A tryptophan lying beside a phenylalanine, amid many acidic side chains, marked the site studied here on a bacterial spermine/spermidine acetyltransferase. A 92-residue minibinder was varied against this target, and each design was compared with the parent sequence, the best obtained up to that point. All structures and binding effects were computed and would need to be confirmed by experiment.

Target sequence: MNIHFEAITPKNRQSVENLCLFPEQVNFIESTIDCLKEADEVPQWKPVAIYDECNLIGFAMYGYFDELSNCGELWLDRFLIDKKYQKKGYGKIAISALIQKITKEYHCKKIHLSVYDINKTAIHIYKEIGFYFNGKFDTKGEKIMVYDVF

Starting binder sequence: QIIKKEDDVRTVILGNLKILLRRYPIDGKKIMPVSDDERAAKIKGFIFRRNKDTGEFKAVKRMVLLLKVKKDVSDDDIFREALKEAREEAGI

Predicted complex (target, then binder):
């Protein structure tokens, strides 16, 4: 495995938009099409394609929001692995590599994400990585998890 | 003042601030039934502040809103309520 990330360009955008999830996952995860539309409107979002060597395996989107309170937050808004590559250890390796990339890029102290509290599989993976619930909600039914950098 | 309007998007300028609101589905539905009389809508909001030197907007806050509305409200009413909640959340 040689996991790396690339920016979204006209050459890879359609392939990224065509990433597939299992049907039961579609309701928990906003489509990559919608994520890319959001990133087109919100420059603070950084969408990336996830590769193993030359194979497109997934998508992530993260961004830093320098809130009005001067206490900026790094958000991991989306992370997905194409169904073709799921259950093969890619998810855990890719999210670990992504965290390393984010921490080099932003010098942030915390990485935030939100997850549906019924999405037990995602919660299990994030806990194994080192994310923990901070006791706050993004919305009703979506809990915030945090990863402490060092 | 609304400066962009699409089925699932509203953009509003308020002086030095811009508010972008985008609706997302809940369980594949843009308007999720909650009861006989109520519906739910999920809207992501972004607050932008104008840079006084360049005039360009930079996003400074993200939020996610879960609105409960009456079943007969229009999309414009949903977004109007979303704008009200986004302003309250951001203290503006």
């Amino acid at each position: 495995m040689n996991i790396h990330f690339e920016a979204i360009t006209p050459k890879n955008r359609q392939s990224v938009e065509n990433l597939c999830l299992f049907p039961e996952q579609v309701n928990f995860i906003e489509s990559t099409i919608d994520c890319l539309k959001e990133a087109d409107e919100v420059p603070q979002w950084k969408p990336v394609a996830i590769y193993d060597e030359c194979n497109l395996i997934g998508f992530a989107m993260y961004g830093y929001f320098d809130e009005l309170s001067n206490c900026g937050e790094l958000w991991l808004d989306r992370f997905l692995i194409d169904k073709k590559y799921q259950k093969k250890g890619y998810g855990k390796i890719a999210i670990s590599a992504l965290i390393q990339k984010i921490t080099k890029e932003y010098h942030c102290k915390k990485i935030h994400l939100s997850v549906y509290d019924i999405n037990k599989t995602a919660i299990h993976i994030y806990k194994e990585i080192g994310f923990y619930f901070n006791g706050k909600f993004d919305t009703k039914g979506e809990k915030i998890m945090v990863y402490d950098v060092f | 003042q609304i400066i962009k309007k699409e089925d699932d998007v509203r953009t509003v300028i308020l002086g030095n601030l811009k508010i972008l609101l985008r609706r997302y589905p809940i369980d594949g539905k843009k308007i999720m039934p909650v009861s006989d009389d109520e519906r739910a809508a999920k809207i992501k909001g972004f607050i932008f502040r104008r840079n006084k030197d360049t005039g360009e907007f930079k996003a400074v806050k993200r939020m996610v809103l879960l609105l409960k509305v009456k079943k007969d409200v229009s999309d414009d009413d949903i977004f109007r309520e979303a704008l009200k909640e986004a302003r309250e959340e951001a203290g503006i």

## Design 1: Phe46→Tyr

When Phe46→Tyr was introduced into the starting binder, predicted binding was left essentially unchanged. Phe46, on the binder's fourth strand, lay against Glu38, Val42, Trp45 and Phe65 of the target. Tyrosine kept most of this packing and hydrogen-bonded to Glu38 and Trp45. The new bonds may only have repaid the cost of taking the hydroxyl out of water, and phenylalanine was retained.

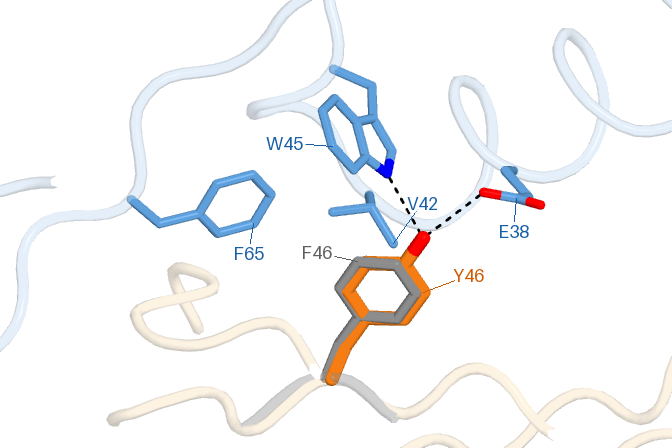
Phe46→Tyr beside target Glu38, Val42, Trp45 and Phe65, with the old side chain gray, the new one orange and target residues blue. In every panel, a dashed line is a polar contact in that particular model; only those that persist from model to model count as bonds in the text.

## Design 2: Lys30→Leu, Ile78→Val, Lys84→Glu

The variant combining Lys30→Leu, Ile78→Val and Lys84→Glu was predicted to bind more strongly than the parent sequence. Lys30, in a binder loop, had made no lasting contact, whereas leucine packed against target Asn27. Neighboring Ile31 also reached target Tyr116. Binder positions 78 and 84, in the helix, stayed clear of the target. Better loop packing was a plausible explanation, although no mutation was tested alone. All three were carried forward.

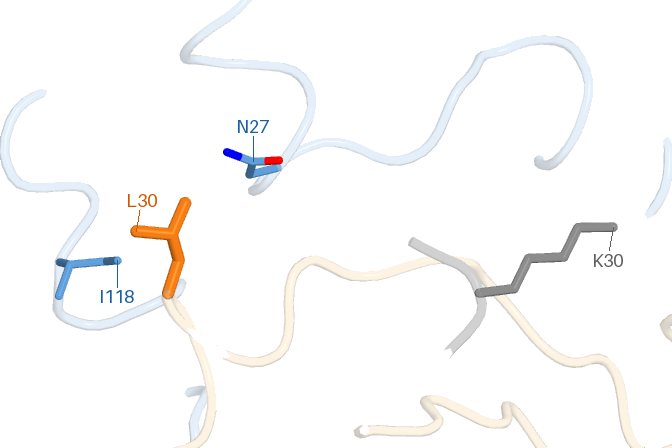
Lys30→Leu near target Asn27 and Ile118, with the earlier binder superposed on the new pose.

## Design 3: Tyr24→His

Tyr24→His rendered the binder stickier toward the target in the prediction. Tyr24, in the same loop, had rested on target Glu30 and Asp34 and hydrogen-bonded to Glu38. Histidine kept only the Glu30 contact, but binder Pro25 now met Glu30, and Ile26 met Asn27 and Ile29. The smaller ring may have let the loop settle closer, outweighing the lost hydrogen bond. This design became the parent sequence.

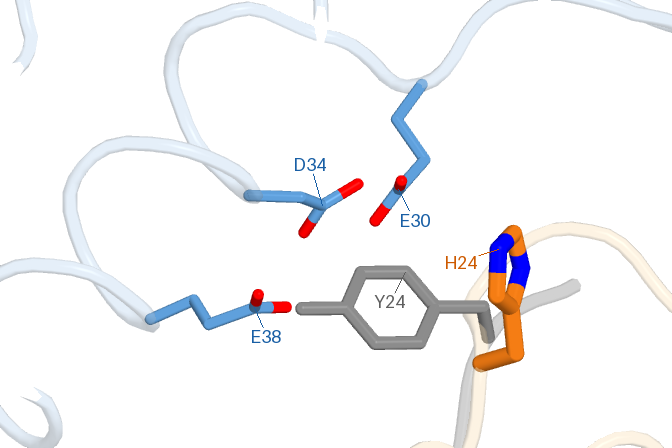
Tyr24→His with target Glu30, Asp34 and Glu38.

## Design 4: Val64→Ser

When Val64→Ser was introduced into the parent sequence, modelled binding declined. Val64, on the binder's fifth strand, had packed against Asp138 and Thr139 in a target loop. Serine exchanged that packing for a hydrogen bond to Asp138. Valine's branched side chain offers more nonpolar surface and favors strand geometry, which a bond competing with water probably could not replace. Valine was kept.

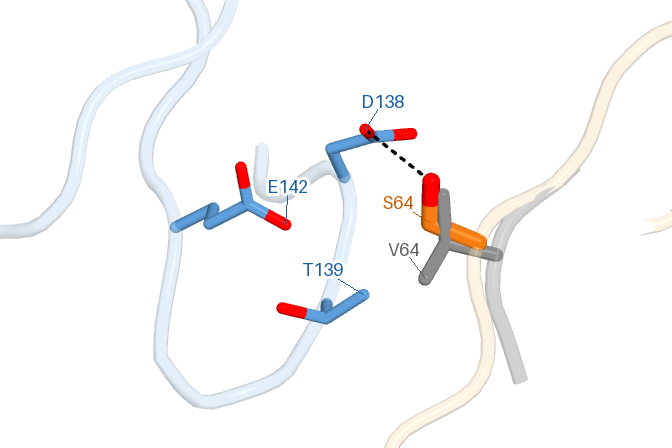
Val64→Ser with target Asp138, Thr139 and Glu142.

## Design 5: Lys61→Arg

Lys61→Arg was computed to be binding-neutral. In the parent sequence, Lys61 of the fifth strand only grazed target Phe65 and Glu67. Arginine lay against Glu67 and formed a salt bridge with it, while binder Val60 lost its contact with Leu68. That loss may have offset the new ion pair, or the pair may have been too exposed to count for much. The mutation was not adopted.

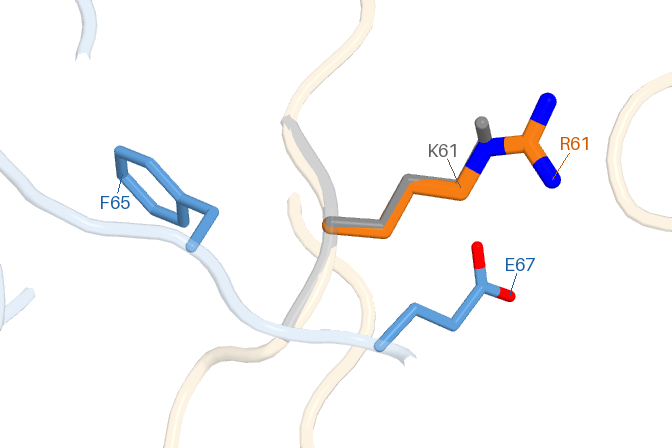
Lys61→Arg with target Phe65 and Glu67.

## Design 6: Val60→Gly

For the Val60→Gly variant, predicted binding deteriorated sharply, and no reliable bound arrangement was obtained. Val60 had packed against target Asp66 and Leu68 while its backbone hydrogen-bonded to that of Glu67. Glycine can make the same backbone bond, but it lacks a side chain and is far more flexible. It probably removed the packing and loosened the fifth strand together. The parent sequence stood.

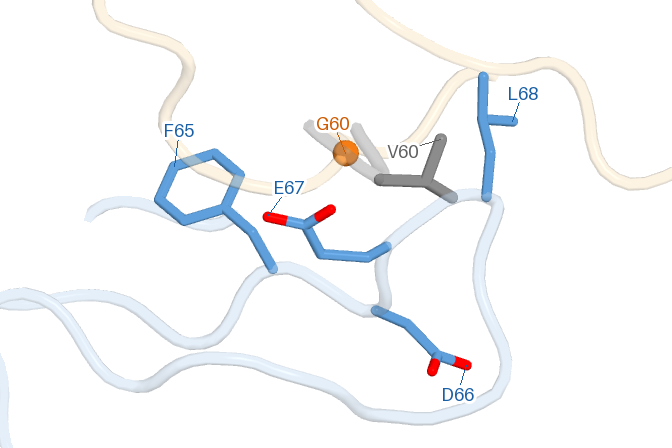
Val60→Gly with target Phe65, Asp66, Glu67 and Leu68, the variant being superposed on the parent's pose.

## Design 7: Arg62→Gln

When Arg62→Gln was introduced, predicted binding was greatly weakened. Arg62 extended from the fifth strand across target Trp45, Phe65 and Trp75 and formed a salt bridge with Asp138. The shorter, neutral glutamine retained only Phe65. Arginine's flat, charged guanidinium group can lie against aromatic rings while pairing with a carboxylate, a combination that appeared well matched to this pocket. Arg62 was retained.

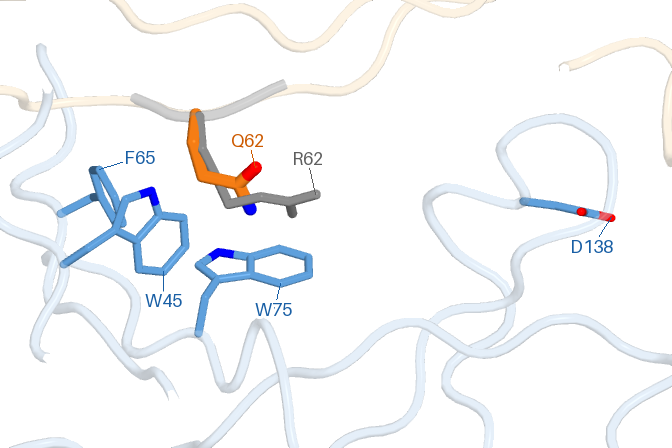
Arg62→Gln with target Trp45, Phe65, Trp75 and Asp138.

## Design 8: His24→Arg, Asp53→Glu, Val64→Ser

The variant carrying His24→Arg, Asp53→Glu and Val64→Ser had weaker computed binding than the parent sequence. Arg24 added a salt bridge to target Glu30 but came close to the like-charged Arg78, and binder Ile26 lost Asn27 and Ile29. Position 53, in a binder loop, made no steady contact, and Ser64 again traded packing for a hydrogen bond. Because Val64→Ser had been unfavorable alone, the effect of Arg24 remained uncertain. None of the mutations was kept.

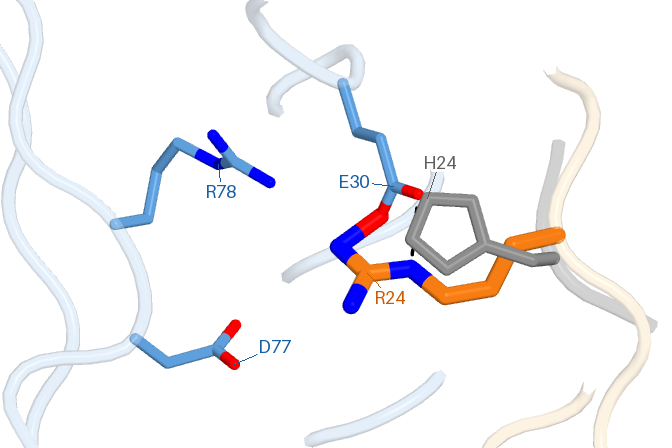
His24→Arg with target Glu30, Asp77 and Arg78.

## Design 9: His24→Arg, Phe46→Tyr, Lys61→Arg

Together, His24→Arg, Phe46→Tyr and Lys61→Arg rendered the modelled binder less sticky toward the target. Tyr46 repeated its hydrogen bonds to target Glu38 and Trp45, and Arg61 now lay against Leu68. Arg24 again paired with Glu30 near Arg78, while binder Pro25 and Ile26 lost the contacts gained in design 3. The other two mutations had each been neutral, so suspicion fell on Arg24, although a combined effect was not excluded. The parent sequence was unchanged.

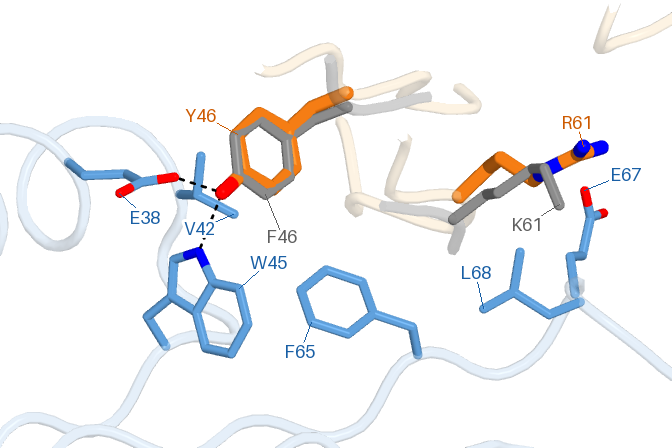
Phe46→Tyr and Lys61→Arg with target Glu38, Val42, Trp45, Phe65, Glu67 and Leu68.

## Design 10: Lys42→His

With Lys42→His introduced into the parent sequence, binding was predicted to decline. Lys42, on the fourth strand, had hydrogen-bonded to target Tyr116 and formed a salt bridge with Glu142. Histidine merely brushed Tyr116, and binder Ile31 lost its packing on Gly141 and Glu142. Being shorter and mostly uncharged at neutral pH, histidine probably could not stand in for the lysine amine, and it was not adopted.

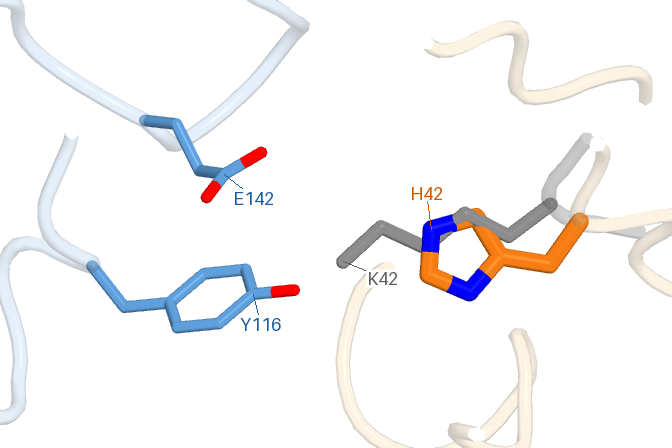
Lys42→His with target Tyr116 and Glu142.

## Design 11: Arg22→Trp

Arg22→Trp was a large loss for predicted binding. Arg22, on the third strand, had packed against Glu38 and formed a salt bridge with Glu41, both in a target helix. Tryptophan touched Lys37 and Glu38 but could not supply the ion pair. This charged helical face apparently suited a flexible cation better than a bulky ring, and arginine was kept.

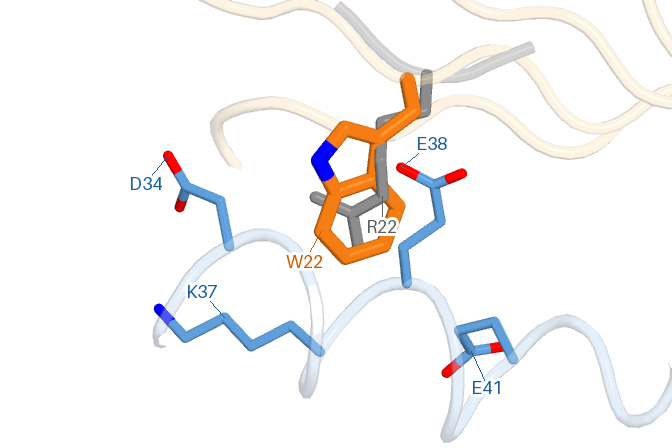
Arg22→Trp with target Asp34, Lys37, Glu38 and Glu41.

## Design 12: Leu66→Tyr

For the Leu66→Tyr variant, binding was expected to deteriorate. Leu66, on the fifth strand, had packed against target Thr139. Tyrosine preserved that contact and added a hydrogen bond to Tyr116, so the local contacts did not explain the result. Elsewhere, binder Pro25, Ile31 and Val60 each lost some packing, perhaps because the larger ring shifted the binder. Leucine was retained.

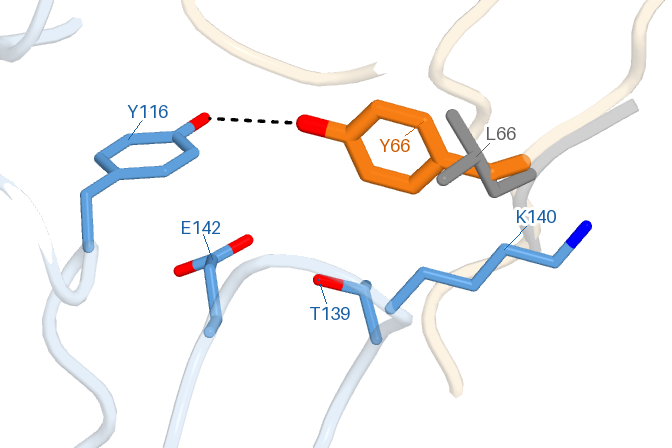
Leu66→Tyr with target Tyr116, Thr139, Lys140 and Glu142.

## Design 13: Lys42→Gln, Val60→Ser, Arg62→Leu

When Lys42→Gln, Val60→Ser and Arg62→Leu were introduced, predicted binding was severely weakened, and the binder could not be placed with confidence. The mutations removed the charges that had paired with target Glu142 and Asp138, along with the valine that had rested on Asp66 and Leu68. Each position had proved sensitive to a different substitution, but their shares here could not be separated. The design was set aside.

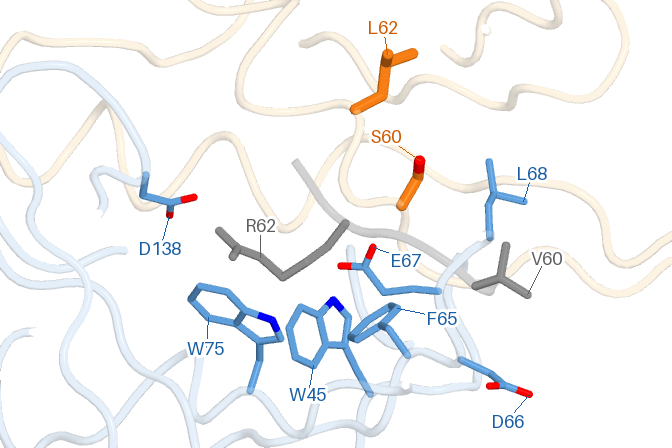
Arg62→Leu and Val60→Ser, superposed on the parent's pose, with target Trp45, Phe65, Asp66, Glu67, Leu68, Trp75 and Asp138.

## Design 14: Ile26→Glu, Phe46→Met, Arg62→Met

Computed binding of the variant with Ile26→Glu, Phe46→Met and Arg62→Met was far weaker than that of the parent sequence, and no dependable pose emerged. Ile26 had lain along target Asn27 through Glu30, where a glutamate might be repelled by the acidic surface. The methionines replaced flat groups that had met Trp45 and Phe65, and Met62 could not pair with Asp138. Any of these changes could have contributed, and none was carried forward.

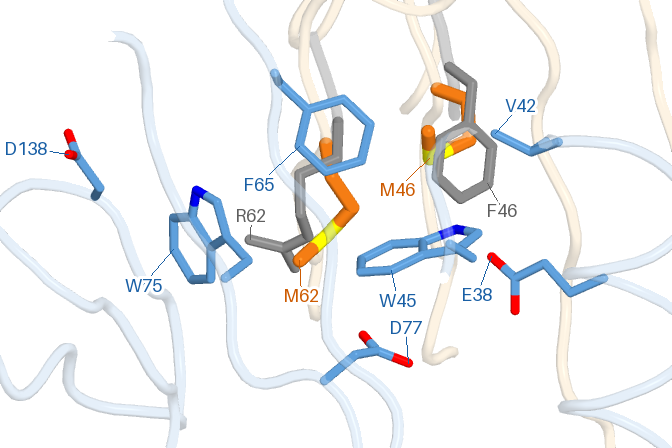
Arg62→Met and Phe46→Met with target Glu38, Val42, Trp45, Phe65, Trp75, Asp77 and Asp138.

## Design 15: Phe48→Ile

Phe48→Ile was predicted to render the binder much less sticky toward the target. Phe48, on the fourth strand, had packed against target Val42, whereas isoleucine only skimmed Glu41. The shorter side chain probably could not reach this nonpolar spot. The effect was large for so modest a contact, and the ring may also have supported the binder's own sheet. Phenylalanine was kept.

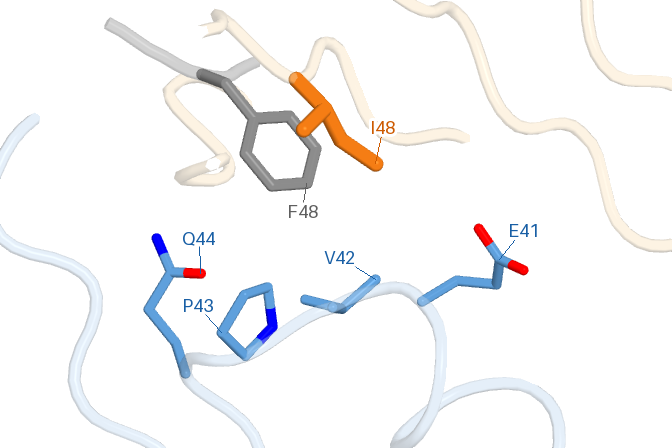
Phe48→Ile with target Glu41, Val42, Pro43 and Gln44.

## Design 16: Leu30→Ile, Lys44→Leu, Phe46→Tyr

When Leu30→Ile, Lys44→Leu and Phe46→Tyr were introduced, modelled binding declined. Ile30 kept target Asn27 but exchanged Phe28 for Tyr116, and Tyr46 hydrogen-bonded as before. Lys44, on the fourth strand, had formed salt bridges with Glu30, Glu38 and Asp77 despite the nearby Arg78, while leucine scarcely reached Glu38. Losing this charge was the likeliest cause, even though binder Arg62 now paired with Asp77, but the mutation was not tested alone. The parent sequence was retained.

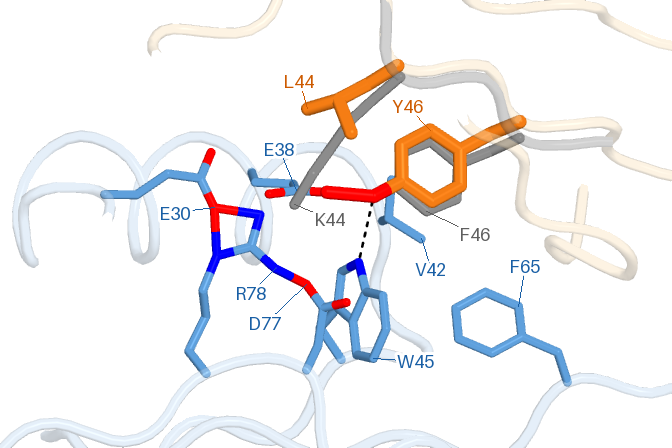
Phe46→Tyr and Lys44→Leu with target Glu30, Glu38, Val42, Trp45, Phe65, Asp77 and Arg78.

## Final design and target preferences

The best design overall was design 3, which differed from the start by Tyr24→His, Lys30→Leu, Ile78→Val and Lys84→Glu. It was predicted to bind better than the starting binder, and its interface was modelled with confidence.

Final binder sequence: QIIKKEDDVRTVILGNLKILLRRHPIDGKLIMPVSDDERAAKIKGFIFRRNKDTGEFKAVKRMVLLLKVKKDVSDDDVFREALEEAREEAGI

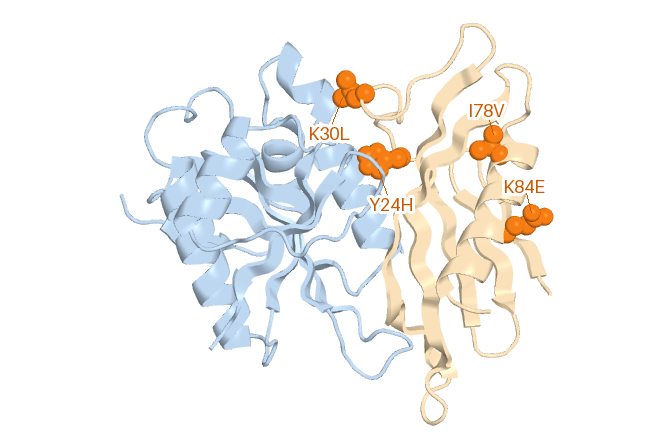
The final complex, with the target pale blue, the binder pale orange and side chains differing from the start shown as orange spheres.

The predictions favored long, positively charged side chains facing the target's carboxylates: binder Arg22 at Glu41, Lys42 at Glu142, Arg62 between Asp138 and the aromatic pocket, and, less directly tested, Lys44 among Glu30, Glu38 and Asp77. They also favored aromatic rings at binder positions 46 and 48, around target Val42, with tyrosine tolerated at 46. Along the fifth strand, valine at 60 and 64 and leucine at 66 were preferred, while 61 accepted lysine or arginine. The binder loop fared best with a compact histidine at 24 and nonpolar residues at 26 and 30 against the target's Asn27 region.

The predictions argued against removing the paired charges, shrinking the side chains at 48, 60 or 64, or enlarging the one at 66. More tentatively, they disfavored arginine at binder position 24, near target Arg78. An added hydrogen bond or salt bridge was not in itself enough to improve predicted binding, and both gains coincided with more extensive packing by the loop.